The starting design was a 78-residue minibinder directed at the bacterial flagellar protein FlgN.

Target sequence: MNPSTTMMKMNKASDGRGPLDADRLDELLGRLEDEHAVLLGLAHEHKAALTEANVESLKRITMQTSEVLMRIARIERERQALIARQGQPIDTLDQLLDRFGADDRERIAQRRTRLRELIERVRDEQLAVKQASEQLANHMKGLMKQVSASLSHAGTYSRGGTVDTGRSQVVSGLDTVQ

Starting design: EEAEEALEALEEAVEGEEKDVKELTEEVNEEVKEAAESKDGGDDPFSPREIARVGLTIILSLGASFYLALAAVLLSRL

Backbone model:
């Protein structure tokens, strides 16, 4: 029997609850880490694309972001299904850690710590992207209102055109000789 | 349970968001392409091209909103 057989022995003796669960959980957390690293890079690209107003980059980034989000949700569903097989309601990863041997517990706890830090970084970057996008949209919406109001006053000659509700102040103050 | 239902609802929202963003992005991209081909240059902040660019920017921020919800779920479980 080789080292793989030792893991198979543990799998055989404690199948579904012991070393196999720890390896699978570590793999799922690693995949969550990997996807969040991709998402962090996309958030940085998103901010740059907004600054440069690069439409093609924004389109690509949005599609890639959605694909990553769907993969993350799918991985998390697999993780929750794995945890559900432990037989008791477990709400957090912390509650599960006590079921592992010392080496597995340390390995998974390090994954948890890295993953939480990465999630917080991505959340902060995504919030910045959202706020920048909303600020730009609000700014442009305000400019569009100003243009529409100016066109309504300039293009309408309801009584004497600019002498309507706009106080006609600017036009009546001018003379054709000016 | 309730956690699984919340995750499934989030997954469905992300899928719907992706489809909506793809469709709107394609529509806005066509408008921008047509405006650019109309010789305008696109420097005017009031041009249809800049308005389409702003609309695209708003649409493209929706993924960030979905991630904020997903992050809350993940942090509550980790």
């Amino acid at each position: 029997m080789n080292p793989s057989t030792t893991m198979m022995k543990m799998n055989k003796a404690s199948d579904g609850r012991g070393p196999l669960d720890a390896d699978r959980l570590d793999e799922l957390l690693g995949r969550l880490e990997d996807e969040h690293a991709v998402l962090l890079g996309l958030a940085h690209e998103h901010k740059a694309a907004l600054t440069e107003a690069n439409v093609e980059s924004l389109k690509r980034i949005t599609m890639q972001t959605s694909e990553v989000l769907m993969r993350i949700a799918r991985i998390e569903r697999e993780r929750q299904a794995l945890i559900a097989r432990q037989g008791q309601p477990i709400d957090t990863l912390d509650q599960l850690l006590d079921r592992f041997g010392a080496d597995d517990r340390e390995r998974i706890a390090q994954r948890r710590t890295r993953l939480r830090e990465l999630i917080e970084r991505v959340r902060d970057e995504q919030l910045a992207v959202k706020q920048a996008s909303e600020q730009l949209a609000n700014h442009m919406k305000g400019l569009m209102k100003q243009v529409s109001a100016s066109l309504s006053h300039a293009g309408t000659y309801s009584r004497g055109g600019t002498v309507d509700t706009g106080r006609s102040q600017v036009v009546s103050g001018l003379d054709t000789v000016q | 349970e309730e956690a699984e239902e919340a995750l499934e609802a989030l997954e469905e929202a992300v899928e719907g968001e992706e489809k909506d963003v793809k469709e709107l992005t394609e529509e806005v991209n066509e408008e921008v392409k047509e405006a650019a081909e109309s010789k305008d240059g696109g420097d005017d902040p009031f041009s249809p091209r800049e308005i389409a660019r702003v609309g695209l920017t708003i649409i493209l921020s929706l993924g960030a909103s979905f991630y904020l919800a997903l992050a809350a779920v993940l942090l509550s479980r980790l």

Binder helix 2 supplied most of the interface, with its Tyr67 lying among the target's Leu39, Leu69 and Val122 and hydrogen bonding to target His36. Helix 1 ran along the target from Lys59 to Arg77. Every binding outcome here was computed from predicted structures, and neither structures nor outcomes were measured. Each round modified the template, meaning the best design so far.

## Round 1

The substitution p.Leu78Val, at the binder's C-terminus, was predicted to diminish binding. Leucine had rested against target Leu93, Leu115 and Arg116. The shorter valine may have reached this patch poorly, but the variant could not be placed reliably, and it was dropped.

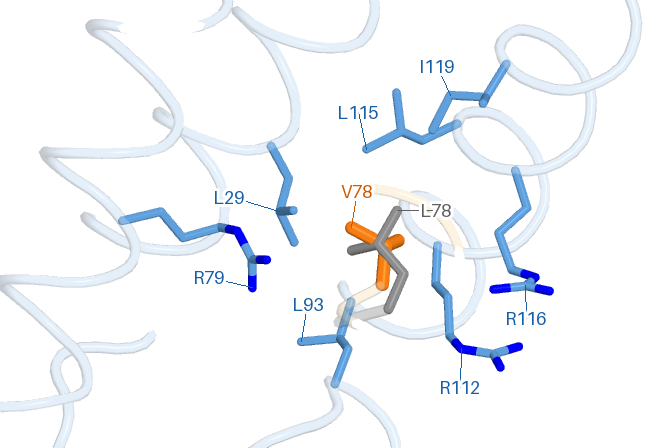
The p.Leu78Val site, with the old side chain in gray, the new one in orange and target residues, including Leu93, Leu115 and Arg116, in blue. In every panel, a dashed line is a polar contact in that particular model; the description keeps to bonds found in a majority of the models.

## Round 2

Predicted binding held steady with p.Arg77His, at the end of helix 2. Histidine gave up the salt bridge to target Glu76 but kept the contact with target Gln80 and the backbone hydrogen bond to target Leu93. The charge pair therefore seemed dispensable. The template stayed as it was.

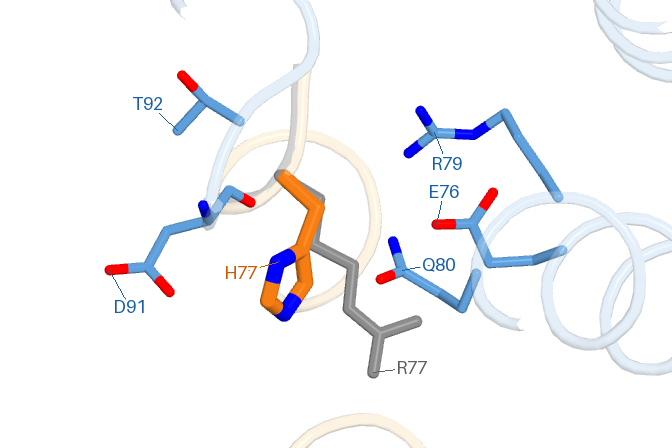
The p.Arg77His site with target Glu76, Arg79 and Gln80.

## Round 3

In helix 2, p.Leu56Met made little difference to modelled binding and was not kept. The side chain moved from target Val55 to Leu58, apparently trading one hydrophobic contact for a comparable one.

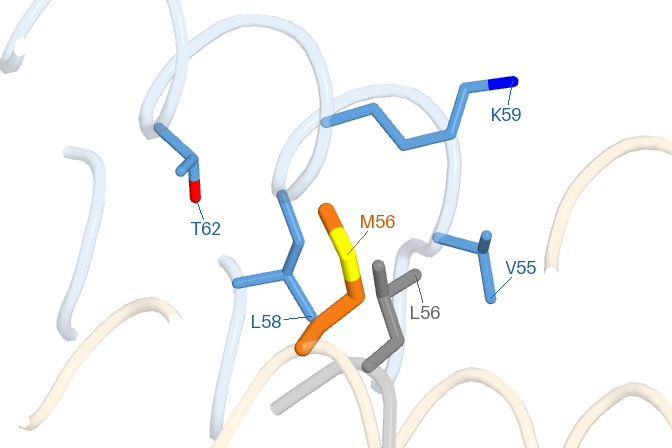
A view of p.Leu56Met beside target Val55 and Leu58.

## Round 4

Late in helix 2, p.Leu74Ile was predicted to boost binding, and the variant became the template. Isoleucine touched the same target residues as leucine, Glu76 and Ile119, but the pose shifted. Binder Leu56 gained target Lys59 and Thr62, and binder Ile59 also reached that threonine, while binder Leu75 lost a backbone hydrogen bond and Arg77 its salt bridge. Branching closer to the backbone may have helped by reseating the whole helix.

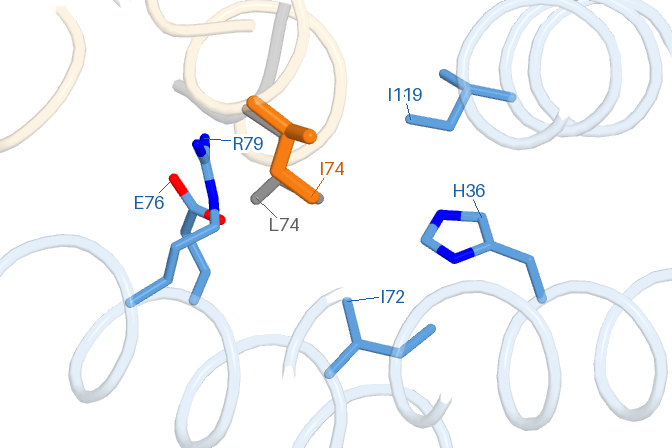
The p.Leu74Ile site with target Glu76 and Ile119.

## Round 5

Together, p.Glu17Phe + p.Gly63Gln boosted predicted binding, and both entered the template. In helix 1, Glu17 had lacked a steady partner, whereas phenylalanine lay against target Met70, a good match for an aromatic ring. In helix 2, Gly63 had only grazed target Leu69. Glutamine packed against target Thr62, Thr65 and Leu69, hydrogen bonding to the Thr62 backbone and to target Ser66. Both plausibly filled unused space, though neither was tested alone.

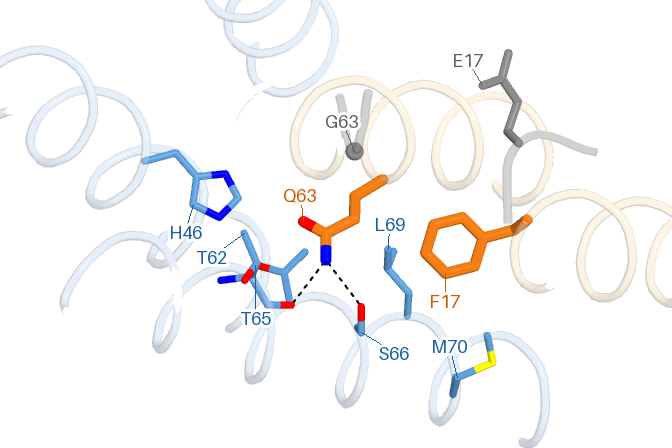
The p.Glu17Phe + p.Gly63Gln sites with target Thr62, Ser66, Leu69 and Met70.

## Round 6

With p.Val14Glu in helix 1, computed binding stayed level. Valine had touched target Met70; glutamate kept that contact, added target Ala73 and formed a salt bridge with target Arg77. Losses in the shifted pose, including binder Ile51 against target Met144, may have offset these gains. The template kept valine.

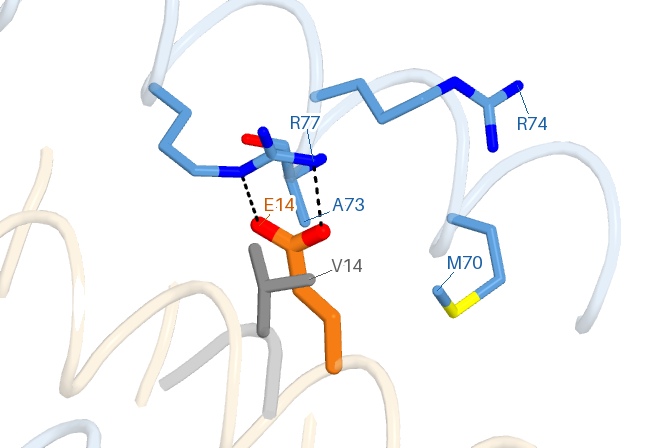
A view of p.Val14Glu beside target Met70, Ala73 and Arg77.

## Round 7

The pair p.Val14Glu + p.Ser61Thr, one in each helix, left predicted binding about the same. Binder Glu14 again paired with target Arg77, this time leaving Met70. At binder position 61, a hydrogen bond to target Glu134 became simple packing, which suggested that the bond was not essential. Neither substitution was carried forward.

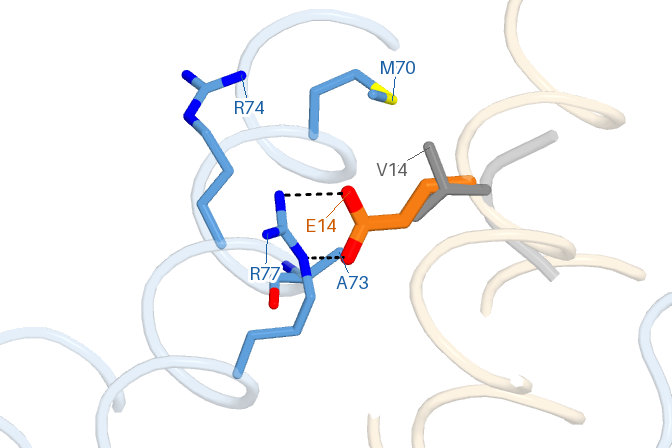
The p.Val14Glu site in this pair, with target Ala73 and Arg77.

## Round 8

No appreciable change in binding was predicted for p.Ala36Asn, late in helix 1. Neither alanine nor asparagine made steady contact with the target, which probably explained the indifference. The template was retained.

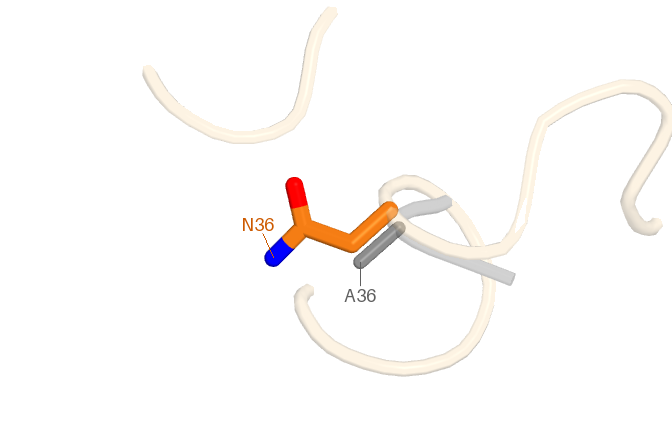
The p.Ala36Asn site, with the old binder laid onto the new pose and no target residue near enough to draw.

## Round 9

Modelled binding diminished with p.Phe66Trp in helix 2. Phenylalanine had lain against target Leu69 and Met70, but tryptophan found no lasting partner and the pose moved. The larger ring presumably fitted this hydrophobic patch less well, and phenylalanine stayed.

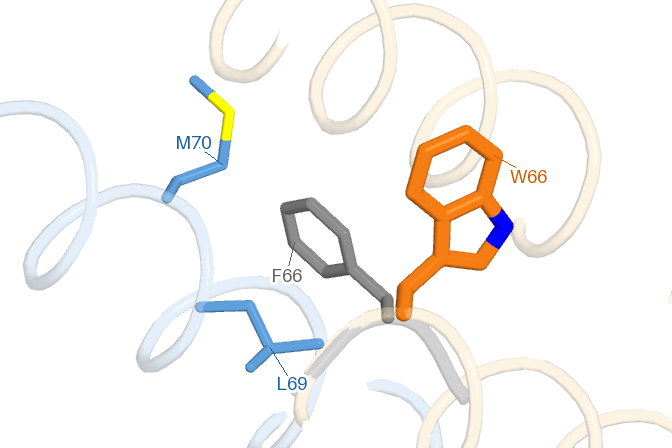
A view of p.Phe66Trp beside target Leu69 and Met70.

## Round 10

At the C-terminus, p.Leu78Arg was predicted to diminish binding sharply and was discarded. Leucine had packed against target Arg112, Leu115 and Arg116. A positive charge between two arginines could have been repelled, although the variant gave no dependable pose to confirm this. Taken with the valine result, it suggested that both leucine's reach and its nonpolar character mattered.

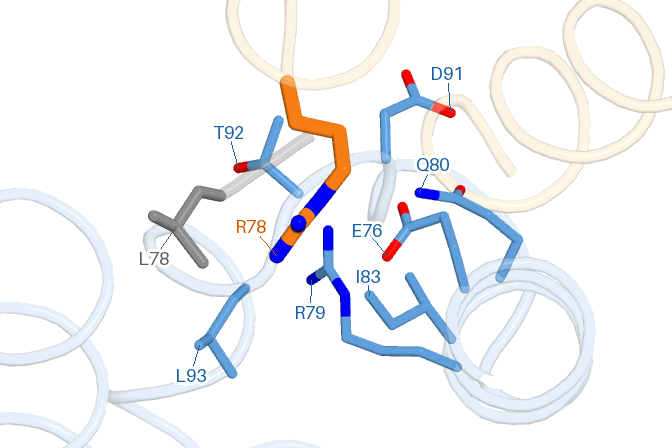
The p.Leu78Arg variant laid onto the earlier design's pose, with target Arg79, Gln80 and Leu93.

## Round 11

Combining p.Val14Glu + p.Arg53Ile had little effect on expected binding. Binder Glu14 once more formed its salt bridge with target Arg77. Early in helix 2, arginine had touched only target Ala53, while isoleucine also reached Val55 and Leu58. Contacts lost elsewhere, such as binder Arg49 against target Val55, may have cancelled the extra packing. The pair was set aside.

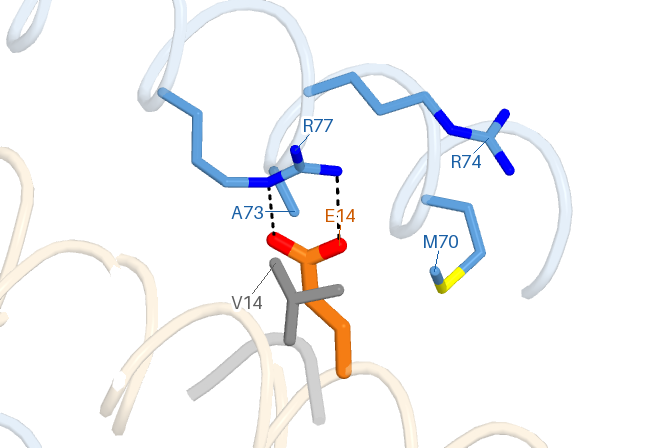
The p.Val14Glu site in this variant, with target Met70, Ala73 and Arg77.

## Round 12

Predicted binding was essentially unchanged by p.Ile74Met in helix 2. Methionine preserved isoleucine's contacts and extended to target His36 and Ile72, but binder Leu70 lost its hold on that same Ile72. The longer chain seemed mainly to redistribute packing, and the template kept isoleucine.

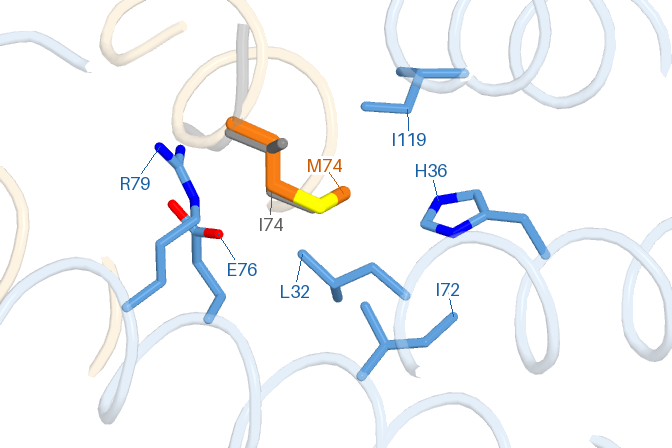
A view of p.Ile74Met among target His36, Ile72, Glu76 and Ile119.

## Round 13

Toward the end of helix 1, p.Ser38Thr proved neutral for computed binding and was not adopted. Serine had no regular partner, and threonine merely brushed target Tyr157, probably too lightly to matter.

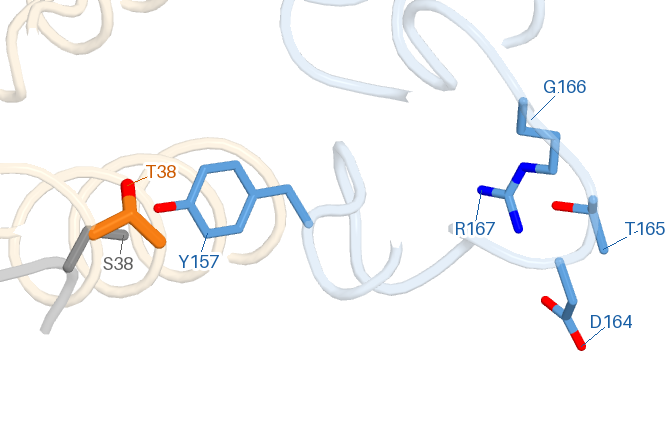
The p.Ser38Thr site with target Tyr157, Asp164 and Thr165.

## Round 14

Two helix 2 substitutions, p.Leu60Phe + p.Ala71Trp, greatly diminished predicted binding. Binder position 60 kept target His46 but exchanged Thr62 for Gln126 and Val129. Binder Ala71 had scarcely reached target Ile119, whereas tryptophan packed against Ile119, Val122, Arg123 and Gln126 and hydrogen bonded to target His36. Despite these additions, the pose shifted and binder Ala64 lost target Gln126. Crowding was a plausible cause, but it could not be assigned to either ring alone. Both were dropped.

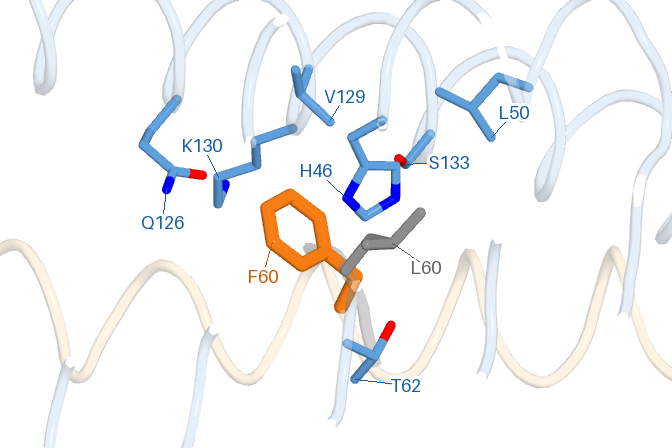
The p.Leu60Phe site with target His46, Thr62, Gln126 and Val129.

## Round 15

In helix 1, p.Val28Thr was predicted to diminish binding, so valine remained. Valine had packed against target Leu174, and threonine lost that contact as the pose moved. The two are similar in shape, so replacing a methyl group with a hydroxyl likely made the site less suited to a hydrophobic neighbour.

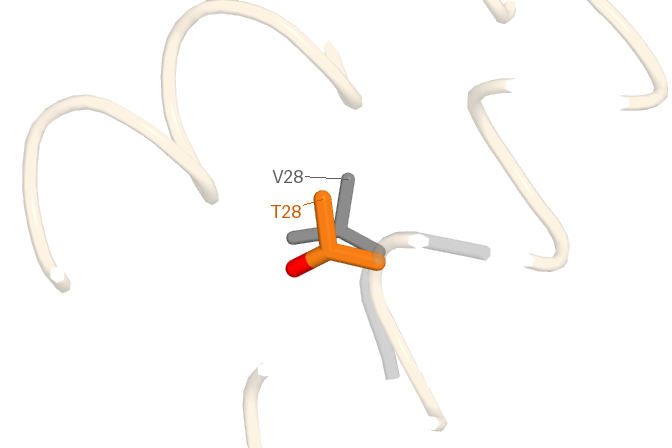
The p.Val28Thr site, with the old binder superimposed on the new pose and no target residue within drawing range.

## Round 16

A boost in predicted binding followed p.Ala64Val, in the middle of helix 2, and the template took it up. Like alanine, valine touched target Gln126 and Lys130, perhaps fitting more snugly against their aliphatic stems. The pose also adjusted, bringing binder Phe17 onto target Ser66 and Leu69, and binder Leu7 onto target Ala81.

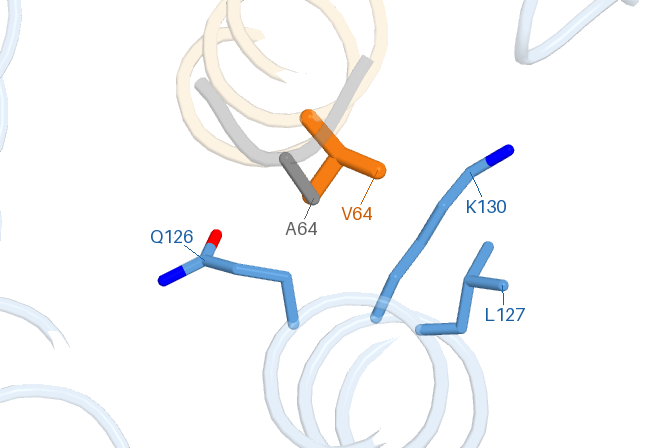
A view of p.Ala64Val beside target Gln126, Leu127 and Lys130.

## The resulting design

The best design carried p.Glu17Phe + p.Gly63Gln + p.Ala64Val + p.Leu74Ile. It was predicted to bind far better than the starting design, with a confidently modelled interface.

Final design: EEAEEALEALEEAVEGFEKDVKELTEEVNEEVKEAAESKDGGDDPFSPREIARVGLTIILSLQVSFYLALAAVILSRL

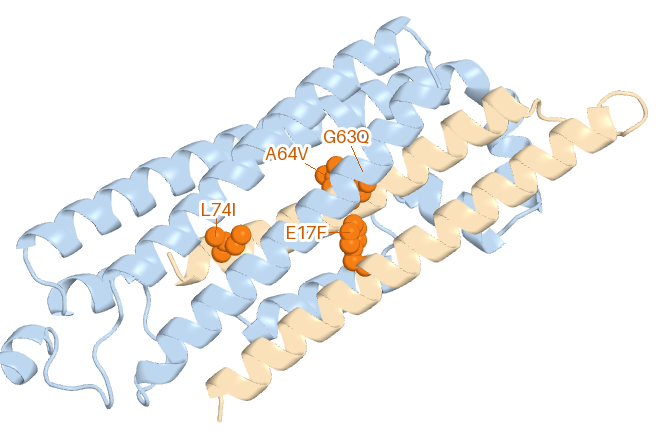
The whole final complex, with the target in pale blue, the binder in pale orange and side chains that differ from the start as orange spheres.

The predictions favored a closely fitted, largely hydrophobic helix 2, supported by helix 1. On the binder, this meant branched side chains at Val64 and Ile74, phenylalanine at 66, leucine at 78 and a nonpolar valine at 28. They also favored the combination of an aromatic residue at 17, facing target Leu69 and Met70, and a glutamine at 63, hydrogen bonding to target Thr62 and Ser66. Binder Tyr67 remained extensively engaged, though it was never varied.

The changes to avoid, by these predictions, were valine or arginine at binder position 78, tryptophan at 66, threonine at 28 and large rings at 60 and 71 together. Adding or removing a salt bridge made little difference, as did altering the far end of helix 1. Additional contacts alone did not ensure a gain, and modelled binding appeared to depend more on side chains sized to let both helices settle against FlgN.